# Walking a nanobody across the helices of an HPt domain

A histidine exposed on a helix is the signature of an HPt domain, which typically uses it to relay a phosphoryl group. The target here was an HPt domain-containing protein from Rhodobacterales, and the binder was a nanobody facing its helices. Every structure and outcome below came from computation, and none was measured at the bench.

Target sequence: MEVPMLDRRQIERLRSDLGHAELKKIANLFAAEARETLATLSTERDPDHRDMHLHGLCGSARTLGLSSLAAACQRGESAAELGRRVEQSLAAFAALTRVR

Starting nanobody: EVQLVESGGGLVEAGGSLRLSCVASGLTEYIQSSAWFRQVPGQEREFVSHIRSDDGITYYADSVKGRFTISRDNAKNAMYLQMNELKPDDTAVYYCAANLLALSGPGSPRFYAFWGQGTQVTVSS

In silico complex, binder last:
């Protein structure tokens, strides 16, 4: 079964509970950390450190309702593929959560 | 919104102990990362310790490793910093910080979305 790009129910819950300004702030922090994590993954050789980074990225993606990205992290896709998914997911998230 | 309130600071002699508490209110079920930072006037905030909610993994700054212990009590929405063998160099304002994201490492202050107002710890020689 195909995993949707976004978990709309989770995102709507976040929007309702946090409000727009805080949700936008959290999404911007996610973007920054995800990019740092992926840069680290591209050069990290220690399997335990790699797993720790992927676990964090996966958890953050689940929290923001980035369902496809979370699934890709769990499958262990490459840093390059995860990078593309991060950008696609953030674009979709921004479009879904745009005010007015 | 998430609000964080620190307590437990004070004056203590070198070699003594203190336990800091950080109580969260609001949307606490969303918190995935919790941390302590400290700041001496005129300096940037310094990472002290971090705990992840989902797997309980902890991180410590080298300067406090072995002396400080971070822990969390989910039932009370509280995070603690047990500080033992305190040194004058530990004197600072201690801040708790939190994020809804499961941060992958100690991180810099810029990665934390929510902050308390701080509690003063003073260690006399």
């Amino acid at each position: 079964m195909e995993v949707p790009m976004l978990d709309r129910r989770q995102i709507e819950r976040l929007r309702s509970d946090l409000g727009h300004a805080e949700l936008k702030k959290i999404a911007n922090l996610f973007a920054a950390e995800a990019r740092e994590t992926l840069a680290t993954l591209s050069t990290e050789r220690d399997p335990d450190h790699r797993d720790m980074h992927l676990h964090g990225l996966c958890g953050s993606a689940r929290t923001l309702g980035l369902s496809s990205l979370a699934a890709a992290c769990q499958r262990g896709e490459s840093a390059a593929e995860l990078g593309r998914r991060v950008e696609q997911s953030l674009a979709a998230f921004a479009a879904l959560t745009r005010v007015r | 919104e998430v609000q964080l309130v620190e307590s437990g600071g004070g004056l203590v002699e070198a070699g003594g102990s203190l336990r800091l508490s950080c109580v969260a209110s609001g949307l606490t079920e969303y918190i995935q990362s919790s941390a302590w930072f400290r700041q001496v006037p005129g300096q940037e905030r310094e990472f002290v310790s971090h705990i992840r909610s989902d797997d309980g993994i902890t991180y410590y700054a080298d300067s406090v490793k072995g002396r400080f212990t971070i822990s969390r009590d989910n039932a009370k929405n509280a995070m603690y910093l047990q500080m033992n063998e305190l040194k004058p160099d530990d004197t600072a304002v201690y801040y708790c910080a939190a994020n809804l994201l499961a941060l992958s490492g100690p991180g810099s202050p810029r990665f934390y979305a929510f902050w308390g107002q701080g509690t003063q710890v003073t260690v006399s020689s």

Residues are numbered sequentially along each chain, without an antibody numbering scheme. All mutations were in the nanobody, and each mutant was made from and compared with the baseline, the best design up to that point.

## 1. Glu29→Asp

Introduced into the starting nanobody, Glu29→Asp was predicted to be a neutral change for binding. The CDR1 glutamate had sat near the target's Asp17, which shares its negative charge, whereas the shorter aspartate made no lasting contact. Any relief of repulsion was apparently too small to matter, and the baseline stood.

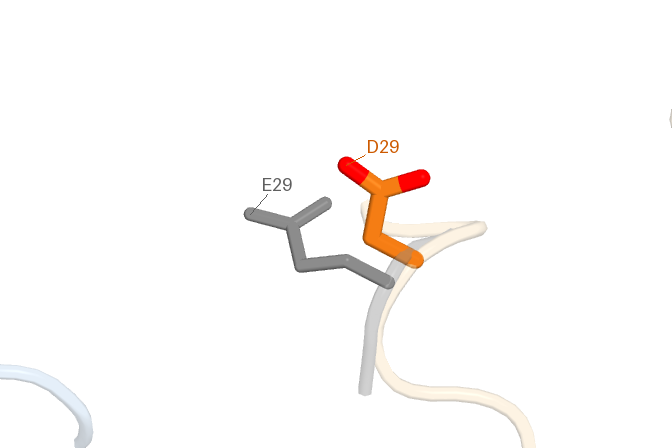
Glu29→Asp, with the old side chain in gray and the new in orange; target residues, blue in these close-ups, are too distant to be drawn here. In every panel, a dashed line is a polar contact in that particular model; the description keeps to bonds found in a majority of the models.

## 2. Phe111→Leu

Phe111→Leu was binding-neutral in the prediction and was not kept. The CDR3 phenylalanine had lain against the target's Ala32, Glu33 and Glu36, while leucine only grazed Leu29, Glu33 and Glu36. Elsewhere the binder lost its hydrogen bonds to target Arg13 and His55 but gained packing against Met52 and Gly56, which may have evened the balance.

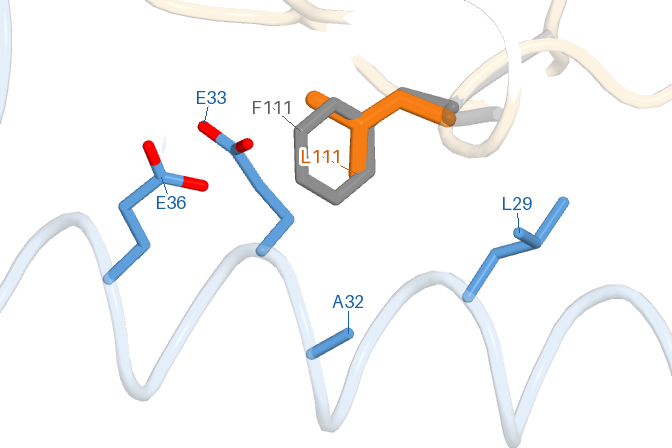
Phe111→Leu beside target Leu29, Ala32, Glu33 and Glu36.

## 3. Tyr30→Trp/Ser104→Thr/Phe111→Gly/Phe114→Leu

With Tyr30→Trp/Ser104→Thr/Phe111→Gly/Phe114→Leu, predicted affinity fell, and the mutant was dropped. It could not be placed reliably on the target, leaving only the old contacts as clues. Tyr30 had hydrogen-bonded to the target's Arg13 and Asp17, and Ser104 to its Glu33 and Thr37. Both phenylalanines had supplied packing, Phe114 against target Ile26. Any of these could have been missed.

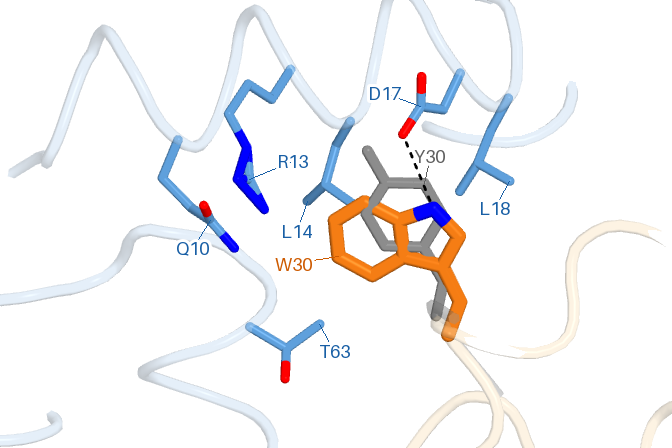
Tyr30→Trp near target Arg13, Leu14, Asp17 and Leu18.

## 4. Leu103→Lys

Following Leu103→Lys, the target was expected to be bound about as well as before, so the baseline was unchanged. The CDR3 leucine had rested on the target's Glu33. Lysine might seem a natural partner for that acid, yet it only brushed it and formed no salt bridge. The binder's Ser104 also lost its hydrogen bonds to Glu33, while its Ala102 gained contact with target Gly56.

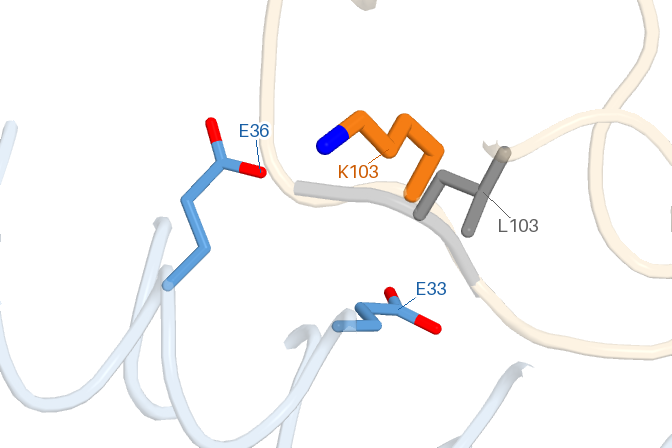
Leu103→Lys beside target Glu33 and Glu36.

## 5. Asp54→Thr/Ile57→Asn/Leu101→Lys/Ala102→Leu

When Asp54→Thr/Ile57→Asn/Leu101→Lys/Ala102→Leu was applied, modelled binding weakened sharply, and the mutant was discarded without a trustworthy placement. Leu101 had nestled among the target's Ile26, Leu29, Phe30, Ser60 and Leu64, a mostly greasy patch where a charge would be costly to bury. That is only one candidate explanation, since Asp54 had hydrogen-bonded to target His55 and a larger residue at 102 could have crowded target Ser60.

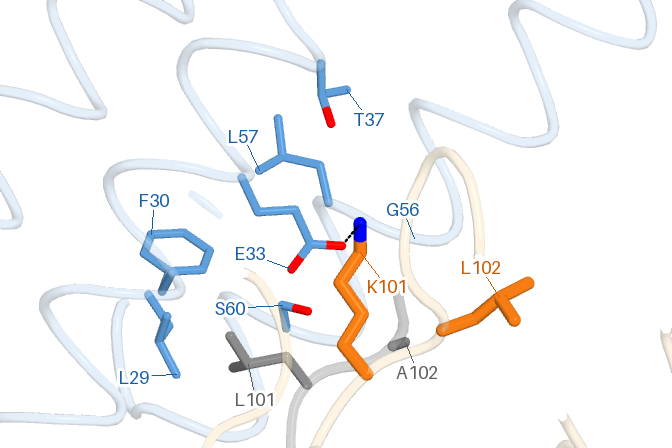
Leu101→Lys and Ala102→Leu near target Leu29, Phe30, Gly56 and Ser60.

## 6. Tyr59→Met/Leu101→Asn/Ala102→Ser/Ala113→Phe

In this binder, Tyr59→Met/Leu101→Asn/Ala102→Ser/Ala113→Phe was a predicted setback and was not adopted. Its position on the target was uncertain. Polar asparagine would plausibly suit the hydrophobic patch less well than leucine. However, Tyr59 had touched target Met52, and the backbones of Ala102 and Ala113 had hydrogen-bonded to target Ser60 and Lys25, so the cause remained open.

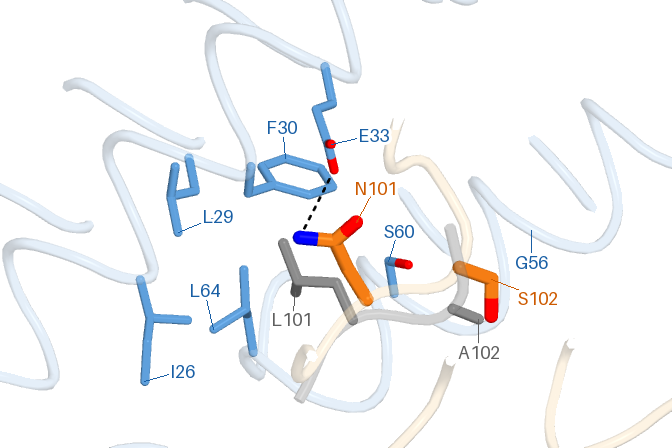
Leu101→Asn and Ala102→Ser near target Ile26, Phe30, Ser60 and Leu64.

## 7. Tyr30→Asn/Leu101→Asn/Phe111→Arg/Phe114→Pro

Tyr30→Asn/Leu101→Asn/Phe111→Arg/Phe114→Pro was a large loss for computed binding and was set aside. No dependable arrangement of the complex emerged. The mutant gave up aromatic rings that had covered the target's Leu14, Ile26 and Ala32, along with the leucine against its Phe30. Losing so much nonpolar surface probably hurt, though no single mutation could be blamed.

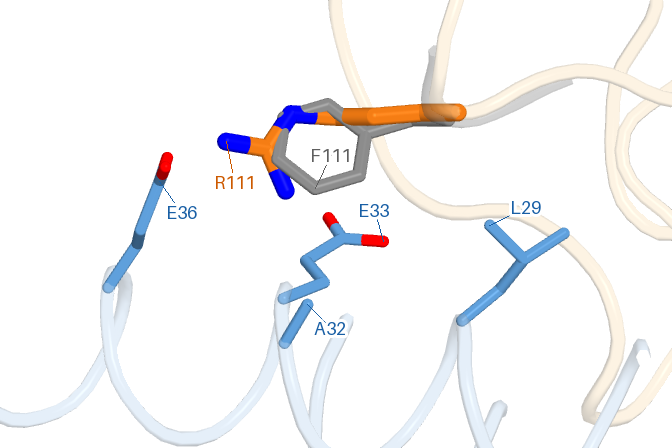
Phe111→Arg near target Leu29, Ala32, Glu33 and Glu36, with the mutant laid onto the earlier design's pose.

## 8. Glu29→Asp/Tyr59→His/Gly105→Ser

With Glu29→Asp/Tyr59→His/Gly105→Ser, predicted affinity rose, and this mutant became the baseline. Gly105 in CDR3 had made no persistent contact, but serine leaned on the target's Glu33 and hydrogen-bonded to it through the backbone. His59 preserved the tyrosine's contact with target Met52, and Asp29 stayed clear. The binder's Arg52 and Leu101 also picked up packing against target His55 and Thr63, respectively. The serine is an appealing explanation, but it was not tested alone.

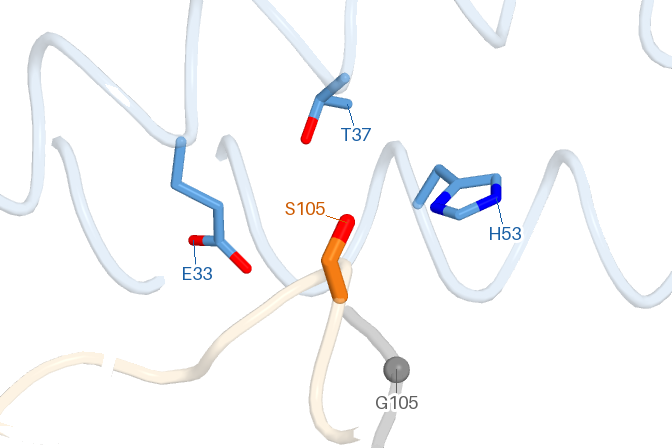
Gly105→Ser beside target Glu33, Thr37 and His53.

## 9. Leu100→His/Leu101→Asn/Ser104→Thr/Arg110→His

After Leu100→His/Leu101→Asn/Ser104→Thr/Arg110→His, the target was predicted to be bound far worse than by the baseline, which was retained. The mutant found no convincing fit. Leu100 had covered target Leu18 and Ile26, Leu101 had filled the neighboring hydrophobic patch, and Arg110 had formed a salt bridge with target Glu36. Threonine also added a branch where Ser104 lay close to the target. These possible costs could not be separated.

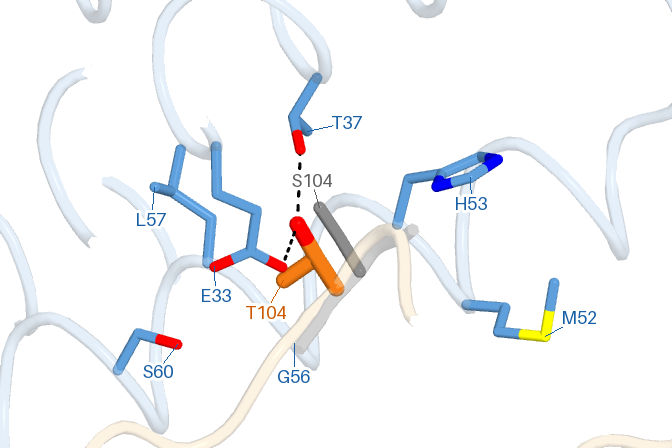
Ser104→Thr near target Glu33, Thr37, His53, Gly56 and Leu57.

## 10. Leu100→Arg/Gly107→Thr/Ser108→Arg/Pro109→Ala

When Leu100→Arg/Gly107→Thr/Ser108→Arg/Pro109→Ala was applied to CDR3, modelled binding strengthened, and all four mutations entered the baseline. Arg100 kept the leucine's packing against target Leu18 and Ile26 and added a salt bridge to Glu22, as befits a long hydrocarbon stem with a charged tip. Arg108 paired with target Glu36, whereas the serine had not engaged the target. Positions 107 and 109 remained out of contact.

The binder's Ser104 also settled against target Gly56 and Leu57, and its Ser105 hydrogen-bonded to Thr37, although the bonds from Tyr30 to target Arg13 and from Asp54 to target His55 disappeared. Better charge matching probably helped, but the gain belonged to the set.

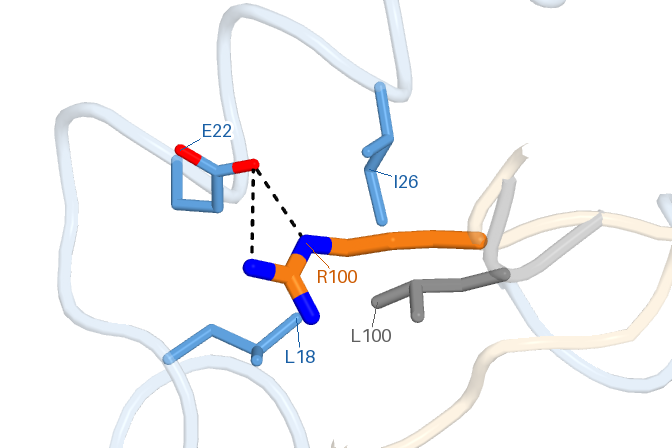
Leu100→Arg beside target Leu18, Glu22 and Ile26.

## 11. Phe111→Leu

Introduced into this baseline, Phe111→Leu was a major setback for predicted binding and was rejected. Leucine only skimmed the target's Leu29 and Glu33, giving up the ring's packing against Ala32 and Glu36. The binder's Arg100 also lost packing against target Glu22, and its Asp55 lost a hydrogen bond to target His55. The same mutation had been neutral in mutant 2, so its cost evidently depended on the surrounding sequence, for reasons the contacts did not settle.

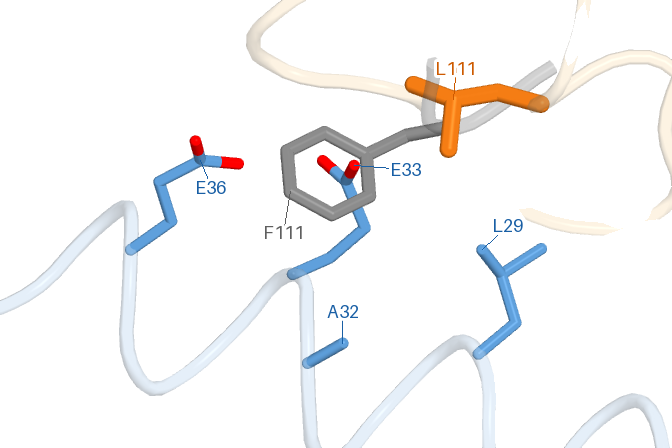
Phe111→Leu among target Leu29, Ala32, Glu33 and Glu36.

## 12. Arg52→Asn/Asp55→Ser/Ser104→Tyr

Arg52→Asn/Asp55→Ser/Ser104→Tyr was a heavy loss for predicted binding and went no further. In CDR2, Arg52 and Asp55 had both hydrogen-bonded to the target's His55, and neither replacement held on to it. Tyr104 spread onto target Ala34 and Ser60 but lacked the serine's side-chain hydrogen bonds to Glu33 and Thr37. The bond from binder Ser105 to Thr37 vanished too. Broader packing apparently could not repay the lost polar contacts, though which loss mattered most was unclear.

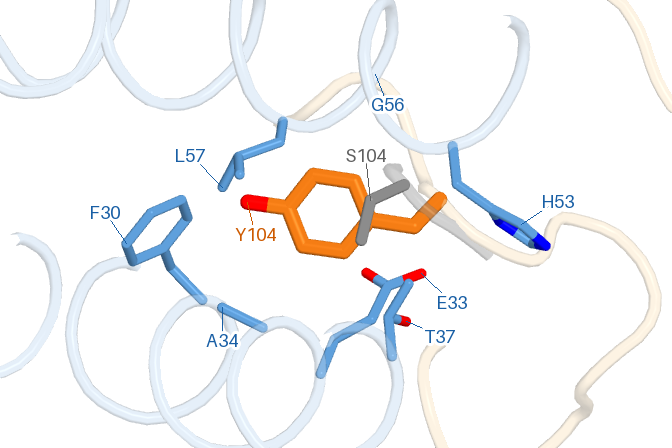
Ser104→Tyr among target Phe30, Glu33, Ala34, Thr37, His53 and Leu57.

## 13. Ser104→Asp

With Ser104→Asp, computed affinity fell steeply, so serine stayed. Its hydroxyl had hydrogen-bonded to the target's Glu33 and Thr37. Aspartate still bonded to Thr37 and His53, but it put a negative charge beside Glu33 and lost the packing against Gly56 and Leu57. This lone mutation showed the position to be sensitive, probably because a small hydroxyl can donate a hydrogen bond to Glu33 where a carboxylate repels it.

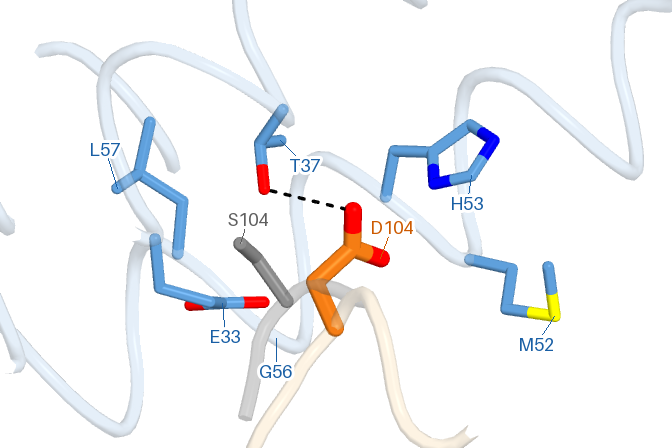
Ser104→Asp beside target Glu33, Thr37, His53, Gly56 and Leu57.

## 14. Arg52→Tyr

Following Arg52→Tyr, the target was expected to be bound better, and the mutant became the new baseline. The CDR2 arginine had hydrogen-bonded to the target's His55, whereas tyrosine lay against it, with no other contacts changing. As the only mutation, it earned the credit. A flat, fairly rigid ring may complement histidine better than a flexible charged chain does.

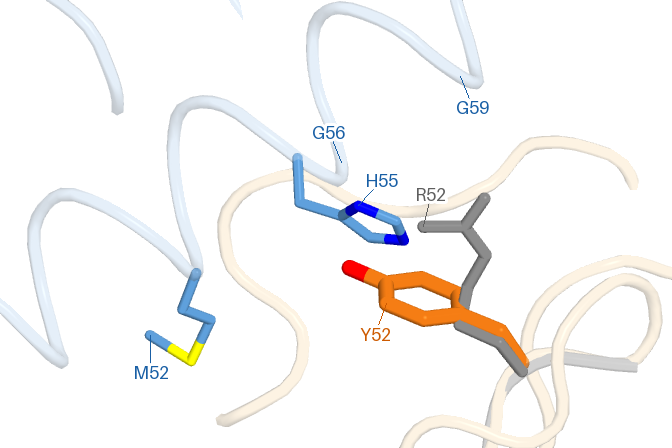
Arg52→Tyr near target Met52, His55, Gly56 and Gly59.

## 15. Phe111→Lys

When Phe111→Lys was applied, modelled binding weakened greatly, and phenylalanine was retained. Lysine formed salt bridges with the target's Glu33 and Glu36 but gave up packing against Ala32 and Glu36. The binder's Ile57, Leu103 and Ser104 also lost contact with target His55, Glu33 and Leu57, respectively. Exposed salt bridges compete with water, and these seemingly could not replace a broad ring in the remodelled CDR3.

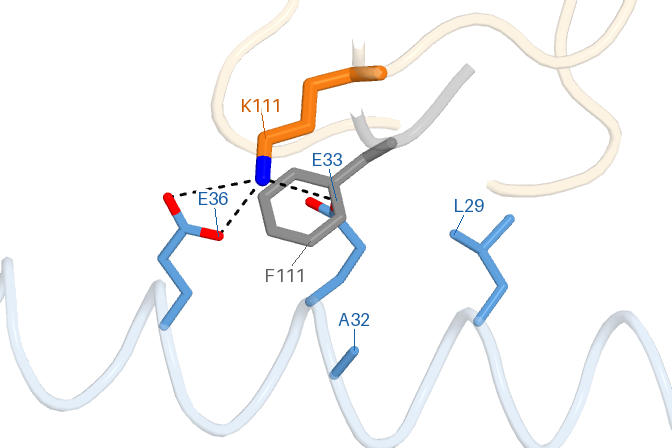
Phe111→Lys beside target Leu29, Ala32, Glu33 and Glu36.

## 16. His59→Gln

Introduced into this binder, His59→Gln was predicted to be a neutral change, and histidine stayed. Glutamine rested against the target's Met52 just as histidine and the original tyrosine had, suggesting that this CDR2 contact needed no particular ring.

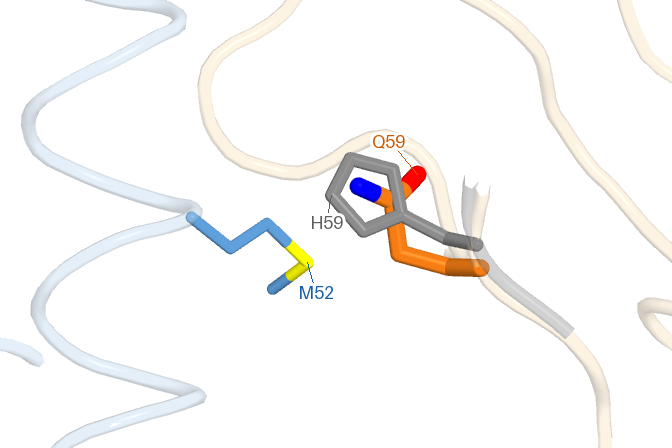
His59→Gln beside target Met52.

## What this target wants from a binder

The best design was mutant 14, which carried Glu29→Asp/Arg52→Tyr/Tyr59→His/Leu100→Arg/Gly105→Ser/Gly107→Thr/Ser108→Arg/Pro109→Ala. It was predicted to bind far better than the starting nanobody, with a confidently modelled interface.

Final nanobody: EVQLVESGGGLVEAGGSLRLSCVASGLTDYIQSSAWFRQVPGQEREFVSHIYSDDGITHYADSVKGRFTISRDNAKNAMYLQMNELKPDDTAVYYCAANRLALSSPTRARFYAFWGQGTQVTVSS

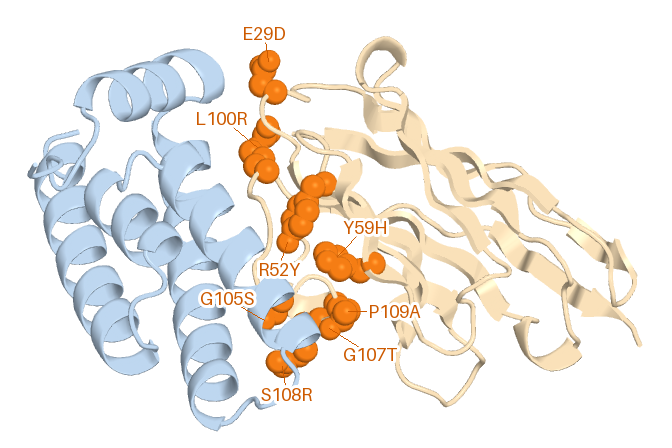
The whole final complex, with the target in pale blue, the binder in pale orange and side chains that differ from the start as orange spheres.

The predictions favored an interface carried mainly by CDR3. They favored a small hydroxyl at binder position 104, bonding to target Glu33 and Thr37 alongside Ser105, and an aromatic ring at 111, covering target Ala32, Glu33 and Glu36. They also favored arginines at 100 and 108, reaching target Glu22 and Glu36, with Arg110 sharing the latter, although the new arginines and Ser105 arrived only in combinations. Leucine at 101 suited the patch around target Ile26 and Phe30, and every mutant with a polar replacement there fared worse, always with other mutations present.

Outside CDR3, the predictions favored tyrosine at binder position 52 against target His55, while Tyr30 remained against target Leu14, Asp17 and Leu18. Positions 29, 59 and 103 tolerated the single changes tried. The predictions argued against an acid at 104, against trading the ring at 111 for lysine or, in the later design, leucine, and against replacing several nonpolar contacts at once.